Swaps in a nanobody against a DinB-like protein

A helix-borne histidine, able both to pack and to hydrogen-bond, marked a largely hydrophobic site on a DinB-like domain-containing protein from Saprospira.

Target sequence: MKNKTQKELLQELDRLLRRLSEIVERDFASLSPQQFNWKPSPKSWSIGECLDHLNIISAYYAGPLEQLLKKGRKAKKPKAEYYKAGILGRRFLQSVQLNEDNQLGLKMKSPKAYQPSQSQYVPASIIQPYLAYQEQFRDFLADAQALDINRYKLGIAILPLIKLRLGDMLRFLIYHNERHIVQAQRVQHQAAFPH

Starting nanobody: QVQLQESGGGLVQAGGSLRLSCAASGRTDSLIVSGWFRQAPGKEREFVTAISVDGSSTNYADSVKGRFTISRDNAKNTAYLQMNSLKPEDTAVYYCAGLSISPGDSGGLTVYWGQGTQVTVSS

Computed backbone of the complex, before any changes:
């Protein structure tokens, strides 16, 4: 595997966020409330629940990311040429990456605090905050270009005393976003999905 | 699945030192934190210390700060607890704990426990 520049990583993540917004607008924005809230089984998430989960995660990280980026700009330290994944960052990324050979990674439980509510109606209006978060995170990616993404760190939501490097956190959050959009697309493609 | 095995416990006089080890085996590439808890007779299990697997974050209970040091050897998948200036109040069964992140929705957490090792501090 070749060393990836910081610029290449941040541009890759930016393109991914654009694609995810396009998918949500194309595939989910016109769904009826019944389609949006349909569940493949009682223990599975609907399309709405996938998006609601992503909004909860984005709401948690948006403030801390904004503050970290503002602090980094004030420090005026040199940016990095290369992205350097940390040990924790690689393990978190592995936890959200899709695995073509088996489905063991797709059956993990999320922390209770970040699951959708048990009262499972999700209004389609949550699509608008989802799209707004994607734009906000694209602004974070642009701001991160001027920092060394290997040196600044941010606490993880489930255990804030454990910190990831900024580059690792951005990579994790955006691939986590993709994982749940793919999950939502799979719900839509099930044979029993109401049309 | 992670298996944890403690070693290094025993009897020591007050003011003495002990070093505990916690060897991890199995799916160790999922571990994100190693730590120690302890349980004295008739008391609840309590937090002692933890270290992230990259070594960048450590946390200590107030009762052990300055006396205990946690470290980790990633090549051996082993966490160490150096206990100095031991007091009779430190007498307990010490349990190694491993926090693992599992694949999926923002990372599910699983705690693995060792069987425990007795530390006895005599006056």
């Amino acid at each position: 595997m070749k060393n990836k520049t910081q610029k290449e990583l941040l541009q890759e993540l930016d393109r991914l966020l654009r694609r995810l917004s396009e998918i949500v607008e194309r595939d989910f924005a016109s769904l009826s409330p019944q389609q949006f809230n349909w569940k493949p089984s009682p223990k599975s998430w609907s399309i709405g629940e996938c998006l609601d989960h992503l909004n909860i995660i984005s709401a948690y990280y948006a403030g801390p990311l904004e503050q970290l980026l503002k602090k980094g700009r004030k420090a005026k330290k040199p940016k990095a040429e290369y992205y350097k994944a940390g040990i924790l960052g690689r393990r978190f990324l592995q936890s959200v990456q899709l695995n073509e050979d088996n489905q063991l990674g797709l059956k993990m439980k999320s922390p209770k605090a970040y699951q959708p509510s048990q009262s499972q109606y999700v209004p389609a209006s949550i699509i608008q905050p989802y799209l707004a978060y994607q734009e906000q995170f694209r602004d974070f990616l642009a701001d991160a270009q001027a920092l060394d993404i290997n040196r600044y760190k941010l606490g993880i939501a489930i255990l804030p005393l454990i910190k990831l490097r900024l580059g690792d956190m951005l990579r994790f959050l955006i691939y986590h976003n993709e994982r749940h959009i793919v999950q939502a697309q799979r719900v839509q493609h099930q044979a029993a999905f109401p049309h | 699945q992670v298996q944890l095995q403690e070693s290094g416990g025993g009897l020591v006089q007050a003011g003495g030192s002990l070093r505990l080890s916690c060897a991890a085996s199995g799916r160790t590439d999922s571990l994100i934190v190693s730590g120690w808890f302890r349980q004295a007779p008739g008391k609840e299990r309590e937090f002692v210390t933890a270290i992230s697997v990259d070594g960048s974050s450590t946390n200590y209970a107030d009762s052990v700060k300055g006396r205990f040091t946690i470290s980790r050897d990633n090549a051996k998948n082993t966490a160490y607890l150096q206990m100095n200036s031991l007091k009779p109040e430190d007498t307990a069964v010490y349990y190694c704990a491993g926090l693992s992140i599992s694949p999926g929705d923002s990372g599910g957490l699983t705690v693995y426990w060792g069987q425990g090792t007795q530390v006895t501090v005599s006056s």

All structures here were predicted, and every binding outcome was computed from them rather than measured. Numbering runs sequentially along each chain, without an antibody scheme.

At the start, that histidine, H176, met S106 of the binder's CDR3. CDR1 lay against target R91, L88 and F92, and CDR2 reached target L88 and L161.

1. I to Y at position 32 and S to H at position 106 were predicted to place the mutant below the starting design. Binder I32 had rested on target L88 and F92, and binder S106 on target H176. Either ring may have crowded its site, but the mutant could not be placed reliably enough to tell.

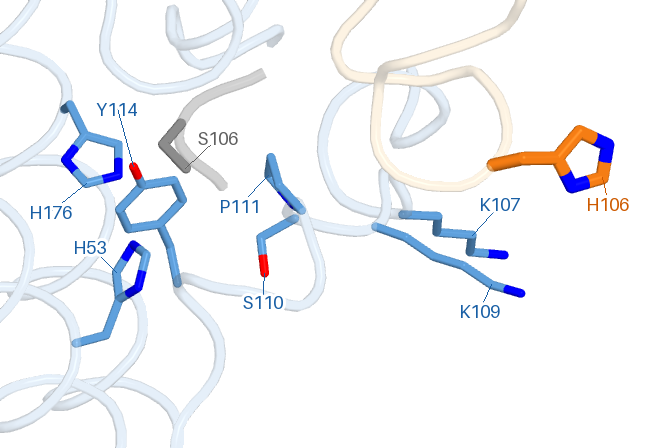
S to H at position 106, overlaid on the earlier pose near target H53, S110 and H176, with the old side chain gray, the new orange and target residues blue. Each close-up shows one of several predicted models, with close polar atoms joined by dashes; the text counts only contacts that most of the models share.

2. With N to W at position 59 and S to L at position 102, the modelled complex was likely looser than the starting one. Binder N59 in CDR2 had leaned on target L161, while S102 in CDR3 only grazed target S95. No dependable pose emerged, leaving the cause open.

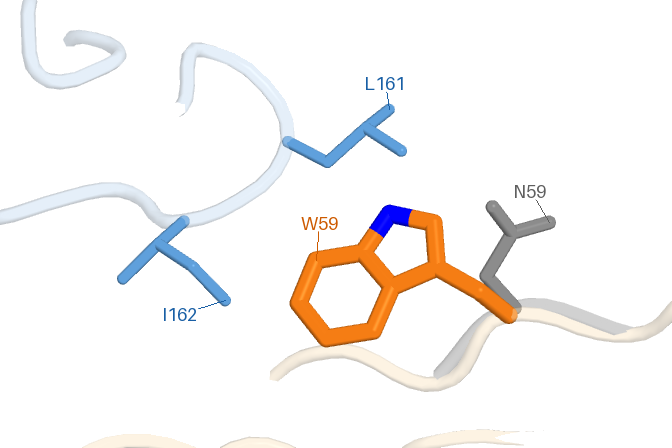
N to W at position 59, overlaid on the earlier pose beside target L161 and I162.

3. S to D at position 56 and G to W at position 107 were built into the starting design, giving the stronger predicted binder. In CDR2, D56 turned a faint contact with target K153 into a salt bridge. In CDR3, glycine had only brushed target K109 and I158, whereas tryptophan lay against I57, I158, F172 and H176, and the pose shifted. Charge pairing and hydrophobic burial could each have helped. This mutant became the working design.

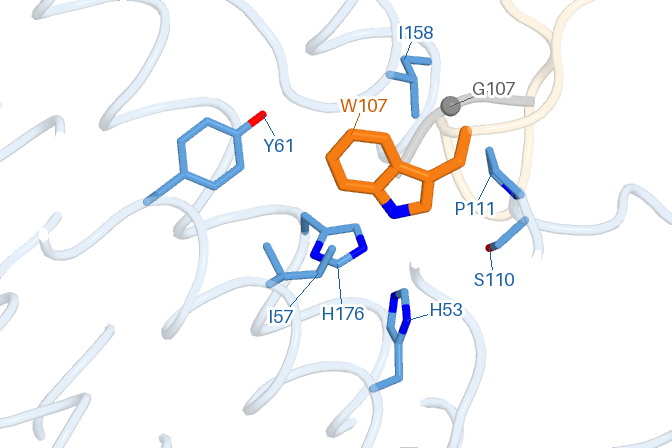
G to W at position 107 among target I57, Y61, I158 and H176.

4. With S to G at position 106 and W to F at position 107, the binder was predicted to rank above the working design. Binder S106 had no lasting contact by then, and glycine only skimmed target S95, V96 and F172. The phenyl ring kept target I57, F172 and H176, trading I158 for the aromatic Y61 and Y114. Binder S57 gained packing against target L161, and the binder's D105 backbone bonded to target H176. Both swaps were kept, though this comparison could not separate them.

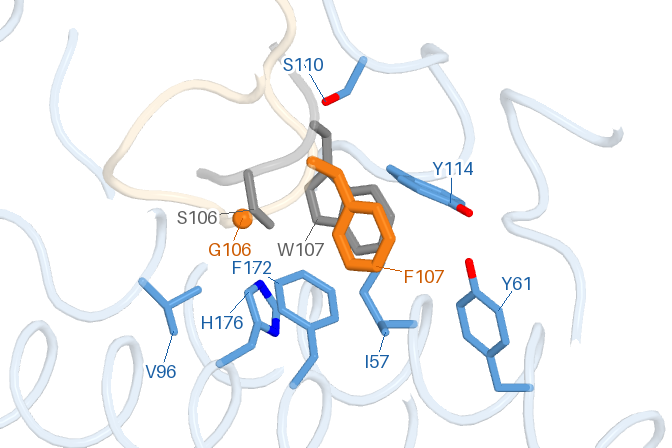
W to F at position 107 and S to G at position 106, with target Y61, V96, Y114 and F172.

5. The mutant with T to M at position 110 was expected to bind worse than the working design. In CDR3, threonine had sat against target loop residue L106. Methionine found no steady partner, and binder S57 lost its packing with target L161. The short, branched side chain apparently fitted better.

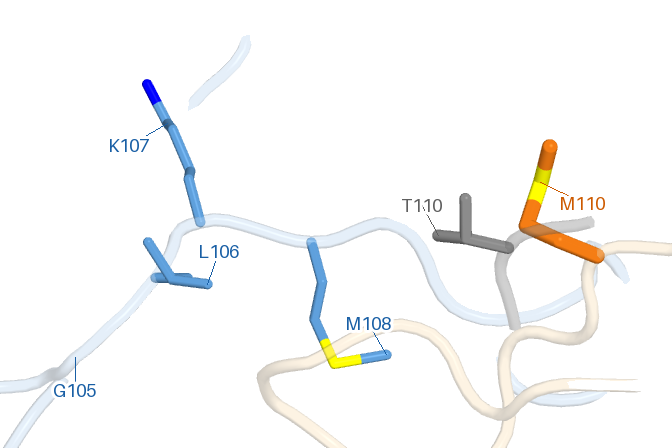
T to M at position 110 near target L106, K107 and M108.

6. After I to V at position 32 and F to L at position 107, predicted affinity was neither gained nor lost. Valine retained target L88 and F92 and added I162, while leucine exchanged target Y61 for P111. Binder I101, D105 and L109 gained packing, but D29, G104 and D105 lost hydrogen bonds. These changes may have cancelled, and neither swap was kept.

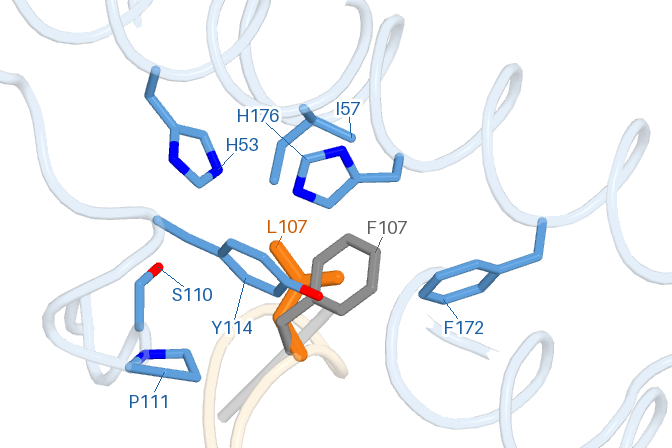
F to L at position 107 among target I57, P111, Y114 and F172.

7. P to F at position 103 and D to Q at position 105 put predicted binding below that of the working design. In a shifted pose, position 103 left target L98 for S95, V96 and R179, and glutamine bonded to the backbone of target K43 and W45. Hydrogen bonds to target S95 and H176 disappeared, as did packing on I57 and L161. The new CDR3 contacts seemed not to repay those losses.

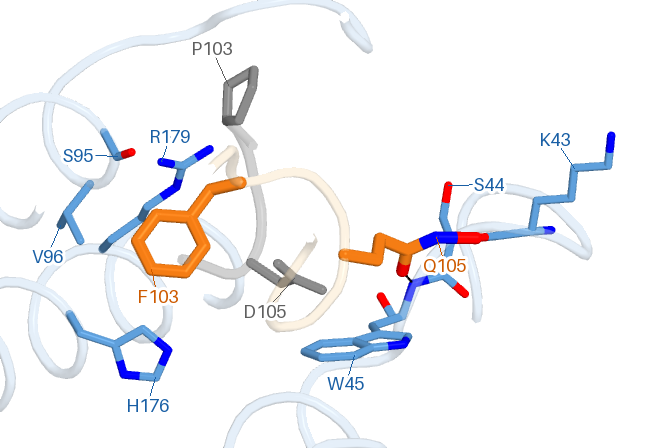
D to Q at position 105 and P to F at position 103 near target K43, W45 and R179, with the old binder overlaid on the new pose.

8. With D to Q at position 29 and I to F at position 101, the modelled complex was likely far looser than the working design's. Binder D29 had hydrogen-bonded to target R91 and Q94, which glutamine scarcely reached. Phenylalanine kept isoleucine's partners, target F92 and S95, and added R91. However, binder G104 lost its backbone bond to target S95, and binder L109 left target L159. Lost polar contacts, added bulk or both could have been responsible.

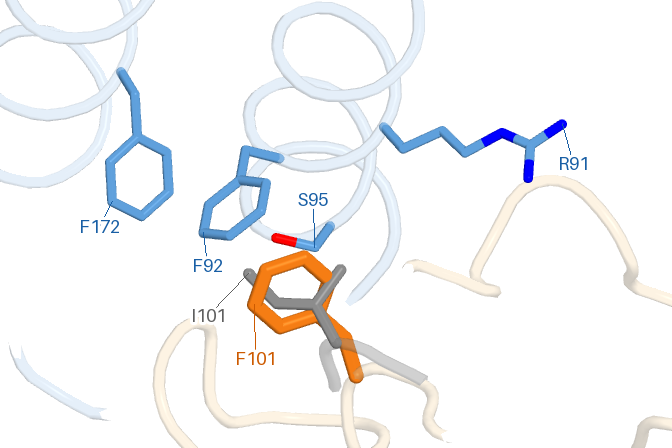
I to F at position 101 beside target R91, F92 and S95.

9. F to W at position 107, built from the working design, gave the stronger predicted binder and was kept. The indole held all of phenylalanine's partners, added target P111 and L173, and hydrogen-bonded to H176, although binder D29 lost its bond to target Q94. A larger ring with a polar NH plausibly suited this histidine-lined hydrophobic pocket. The mutant differed from mutant 3 only by G106, so glycine there was also favored, perhaps for its backbone freedom.

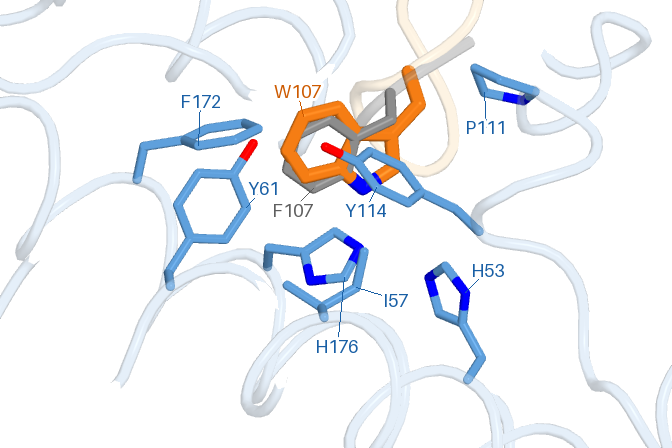
F to W at position 107 among target Y61, P111, Y114, F172 and H176.

10. With D to Q at position 105 and L to Y at position 109, the binder was predicted to rank below the working design. Aspartate had hydrogen-bonded to both backbone and side chain of target S110, and through its own backbone to H176. Glutamine merely brushed target S95, M108 and R179. Tyrosine gave up target L159 for P111, so either swap could have loosened CDR3.

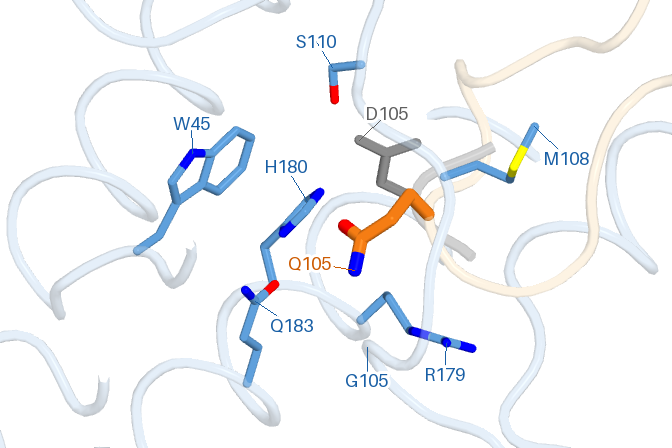
D to Q at position 105 near target M108, S110 and R179.

11. The mutant with P to F at position 103 alone was expected to bind far worse than the working design. Proline had made only glancing contact with target S95 and L104. Phenylalanine pressed against target S95, V96 and R179, but the pose moved, and binder I32, V33 and S57 lost their packing with target L161 and I162. The ring may have levered the binder away, or proline may have been shaping the loop.

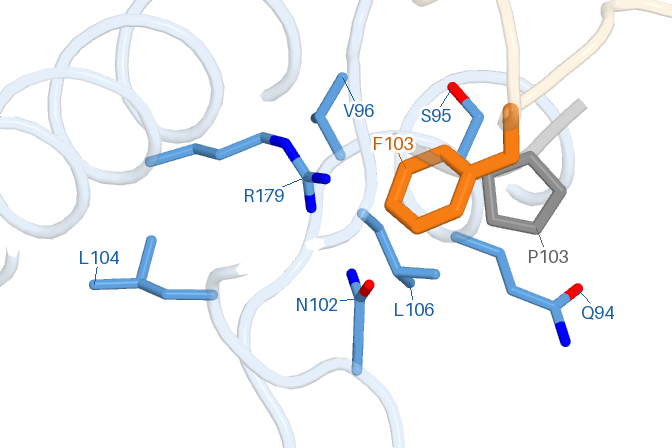
P to F at position 103 beside target S95, V96 and R179.

12. As a result of L to Y at position 109, predicted affinity was lost relative to the working design. Leucine had nestled against target L159, whereas tyrosine hardly met I158. This aliphatic target loop appeared to suit leucine better than a longer, polar-tipped ring.

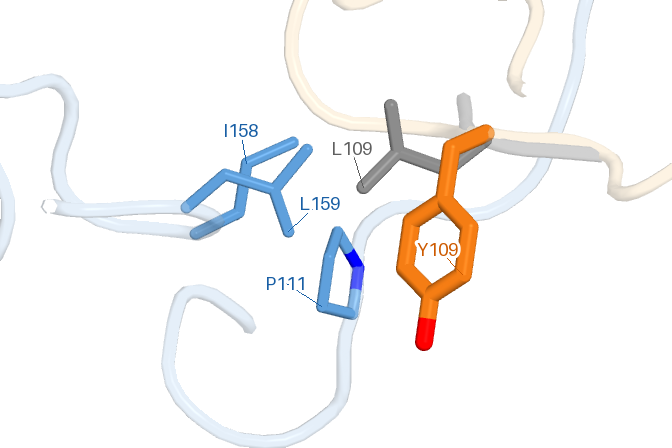
L to Y at position 109 near target P111, I158 and L159.

13. D to Q at position 105 alone placed predicted binding far below that of the working design. The bonds to target S110 and H176 gave way to backbone bonds with target K43 and W45. The pose shifted, and although binder W107 and L109 gained contacts, I32, V33 and S57 lost packing with target L161 and I162. The shorter aspartate probably held CDR3 in register. The contacts did not explain why mutant 10 suffered less.

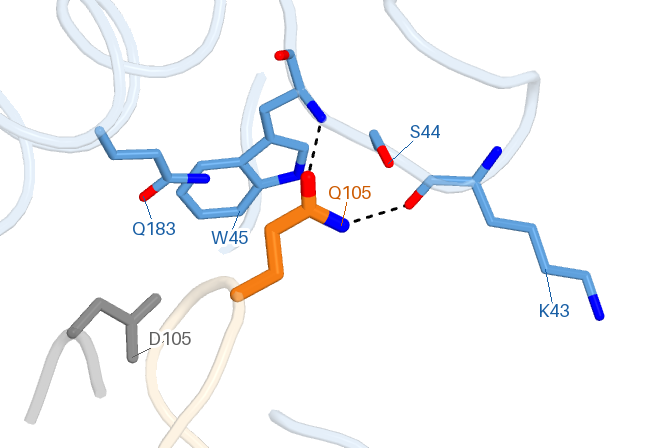
D to Q at position 105 beside target K43, S44 and W45, with the old binder overlaid on the new pose.

14. With I to P at position 101 and D to Q at position 105, the modelled complex was likely much looser than the working design's. Proline preserved contact with target F92 and S95. Glutamine again turned to target K43 and W45, with a shifted pose and the same losses at L161 and I162. Glutamine alone had been very costly, so proline's effect remained unclear.

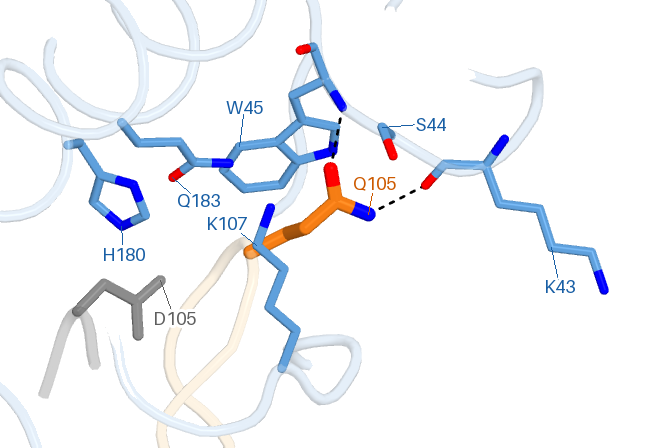
D to Q at position 105 near target K43, W45 and H180, with the old binder overlaid on the new pose.

15. P to F at position 103 and D to Q at position 105, now built on the W107 working design, gave a far weaker predicted binder. Phenylalanine lay on target S95, while glutamine left S110 and H176 and only grazed H180 and Q183. As with each swap alone, the pose moved and packing on target L161 and I162 was lost. Neither rescued the other.

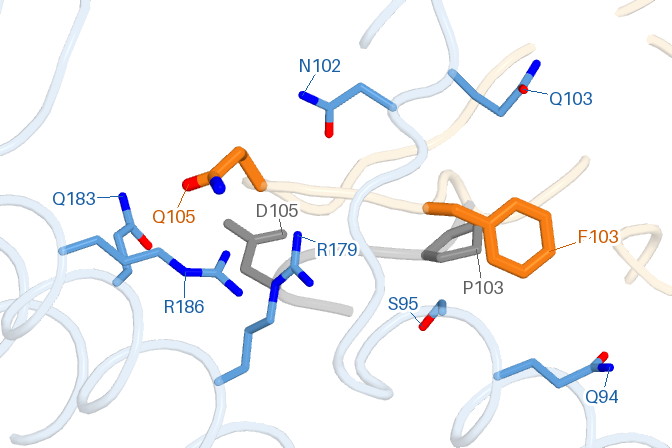
D to Q at position 105 and P to F at position 103 near target S95, R179 and Q183, with the old binder overlaid on the new pose.

16. With D to G at position 54 and P to L at position 103, the binder was predicted to rank far below the working design. Glycine removed a CDR2 side chain where the binder had met target L88, and leucine replaced the lightly contacting proline. Both loops may have become floppier, but the pose was too uncertain to assign a cause.

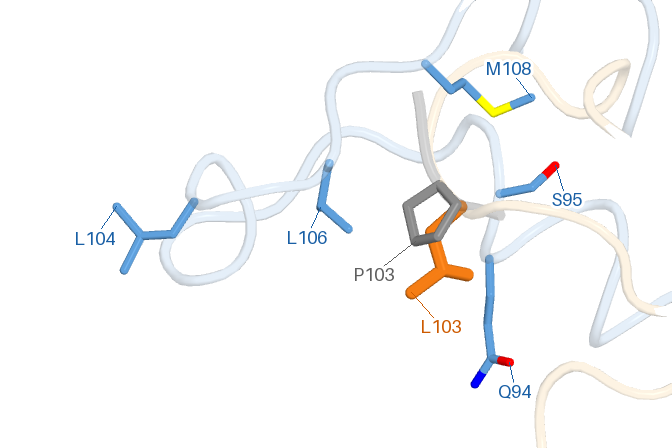
P to L at position 103 near target S95, L104 and L106.

Mutant 9 was the best overall, with predicted binding far above the start. It carried S to D at position 56, S to G at position 106 and G to W at position 107.

Final sequence: QVQLQESGGGLVQAGGSLRLSCAASGRTDSLIVSGWFRQAPGKEREFVTAISVDGDSTNYADSVKGRFTISRDNAKNTAYLQMNSLKPEDTAVYYCAGLSISPGDGWGLTVYWGQGTQVTVSS

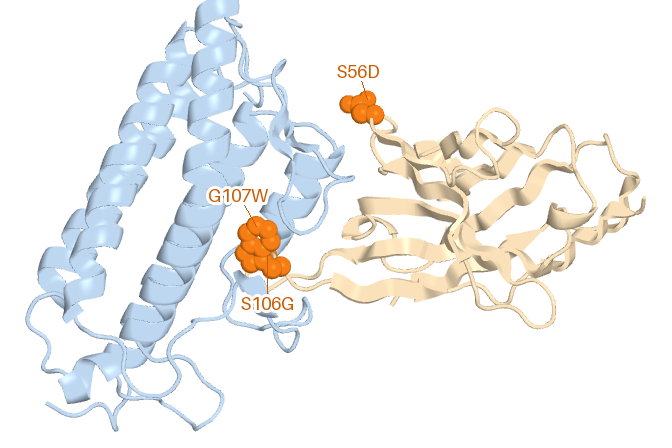
The whole final complex, with the target pale blue, the binder pale orange and side chains that differ from the start as orange spheres.

The predictions favored a large hydrophobic side chain at binder position 107, best of all tryptophan, in the pocket formed by target I57, Y61, P111, Y114, F172, L173 and H176. Around it in CDR3, they preferred glycine at 106, aspartate at 105 facing target S110, proline at 103, leucine at 109 and threonine at 110. An acid at binder position 56 complemented target K153, though it was never tested alone. Aliphatic binder residues I32, V33 and I101 covered target L88, F92, L161 and I162, while the CDR1 backbone held target R91. The predictions disfavored glutamine at 105, phenylalanine at 103, tyrosine at 109 and methionine at 110, particularly where new CDR3 contacts came at the expense of packing on target L161 and I162.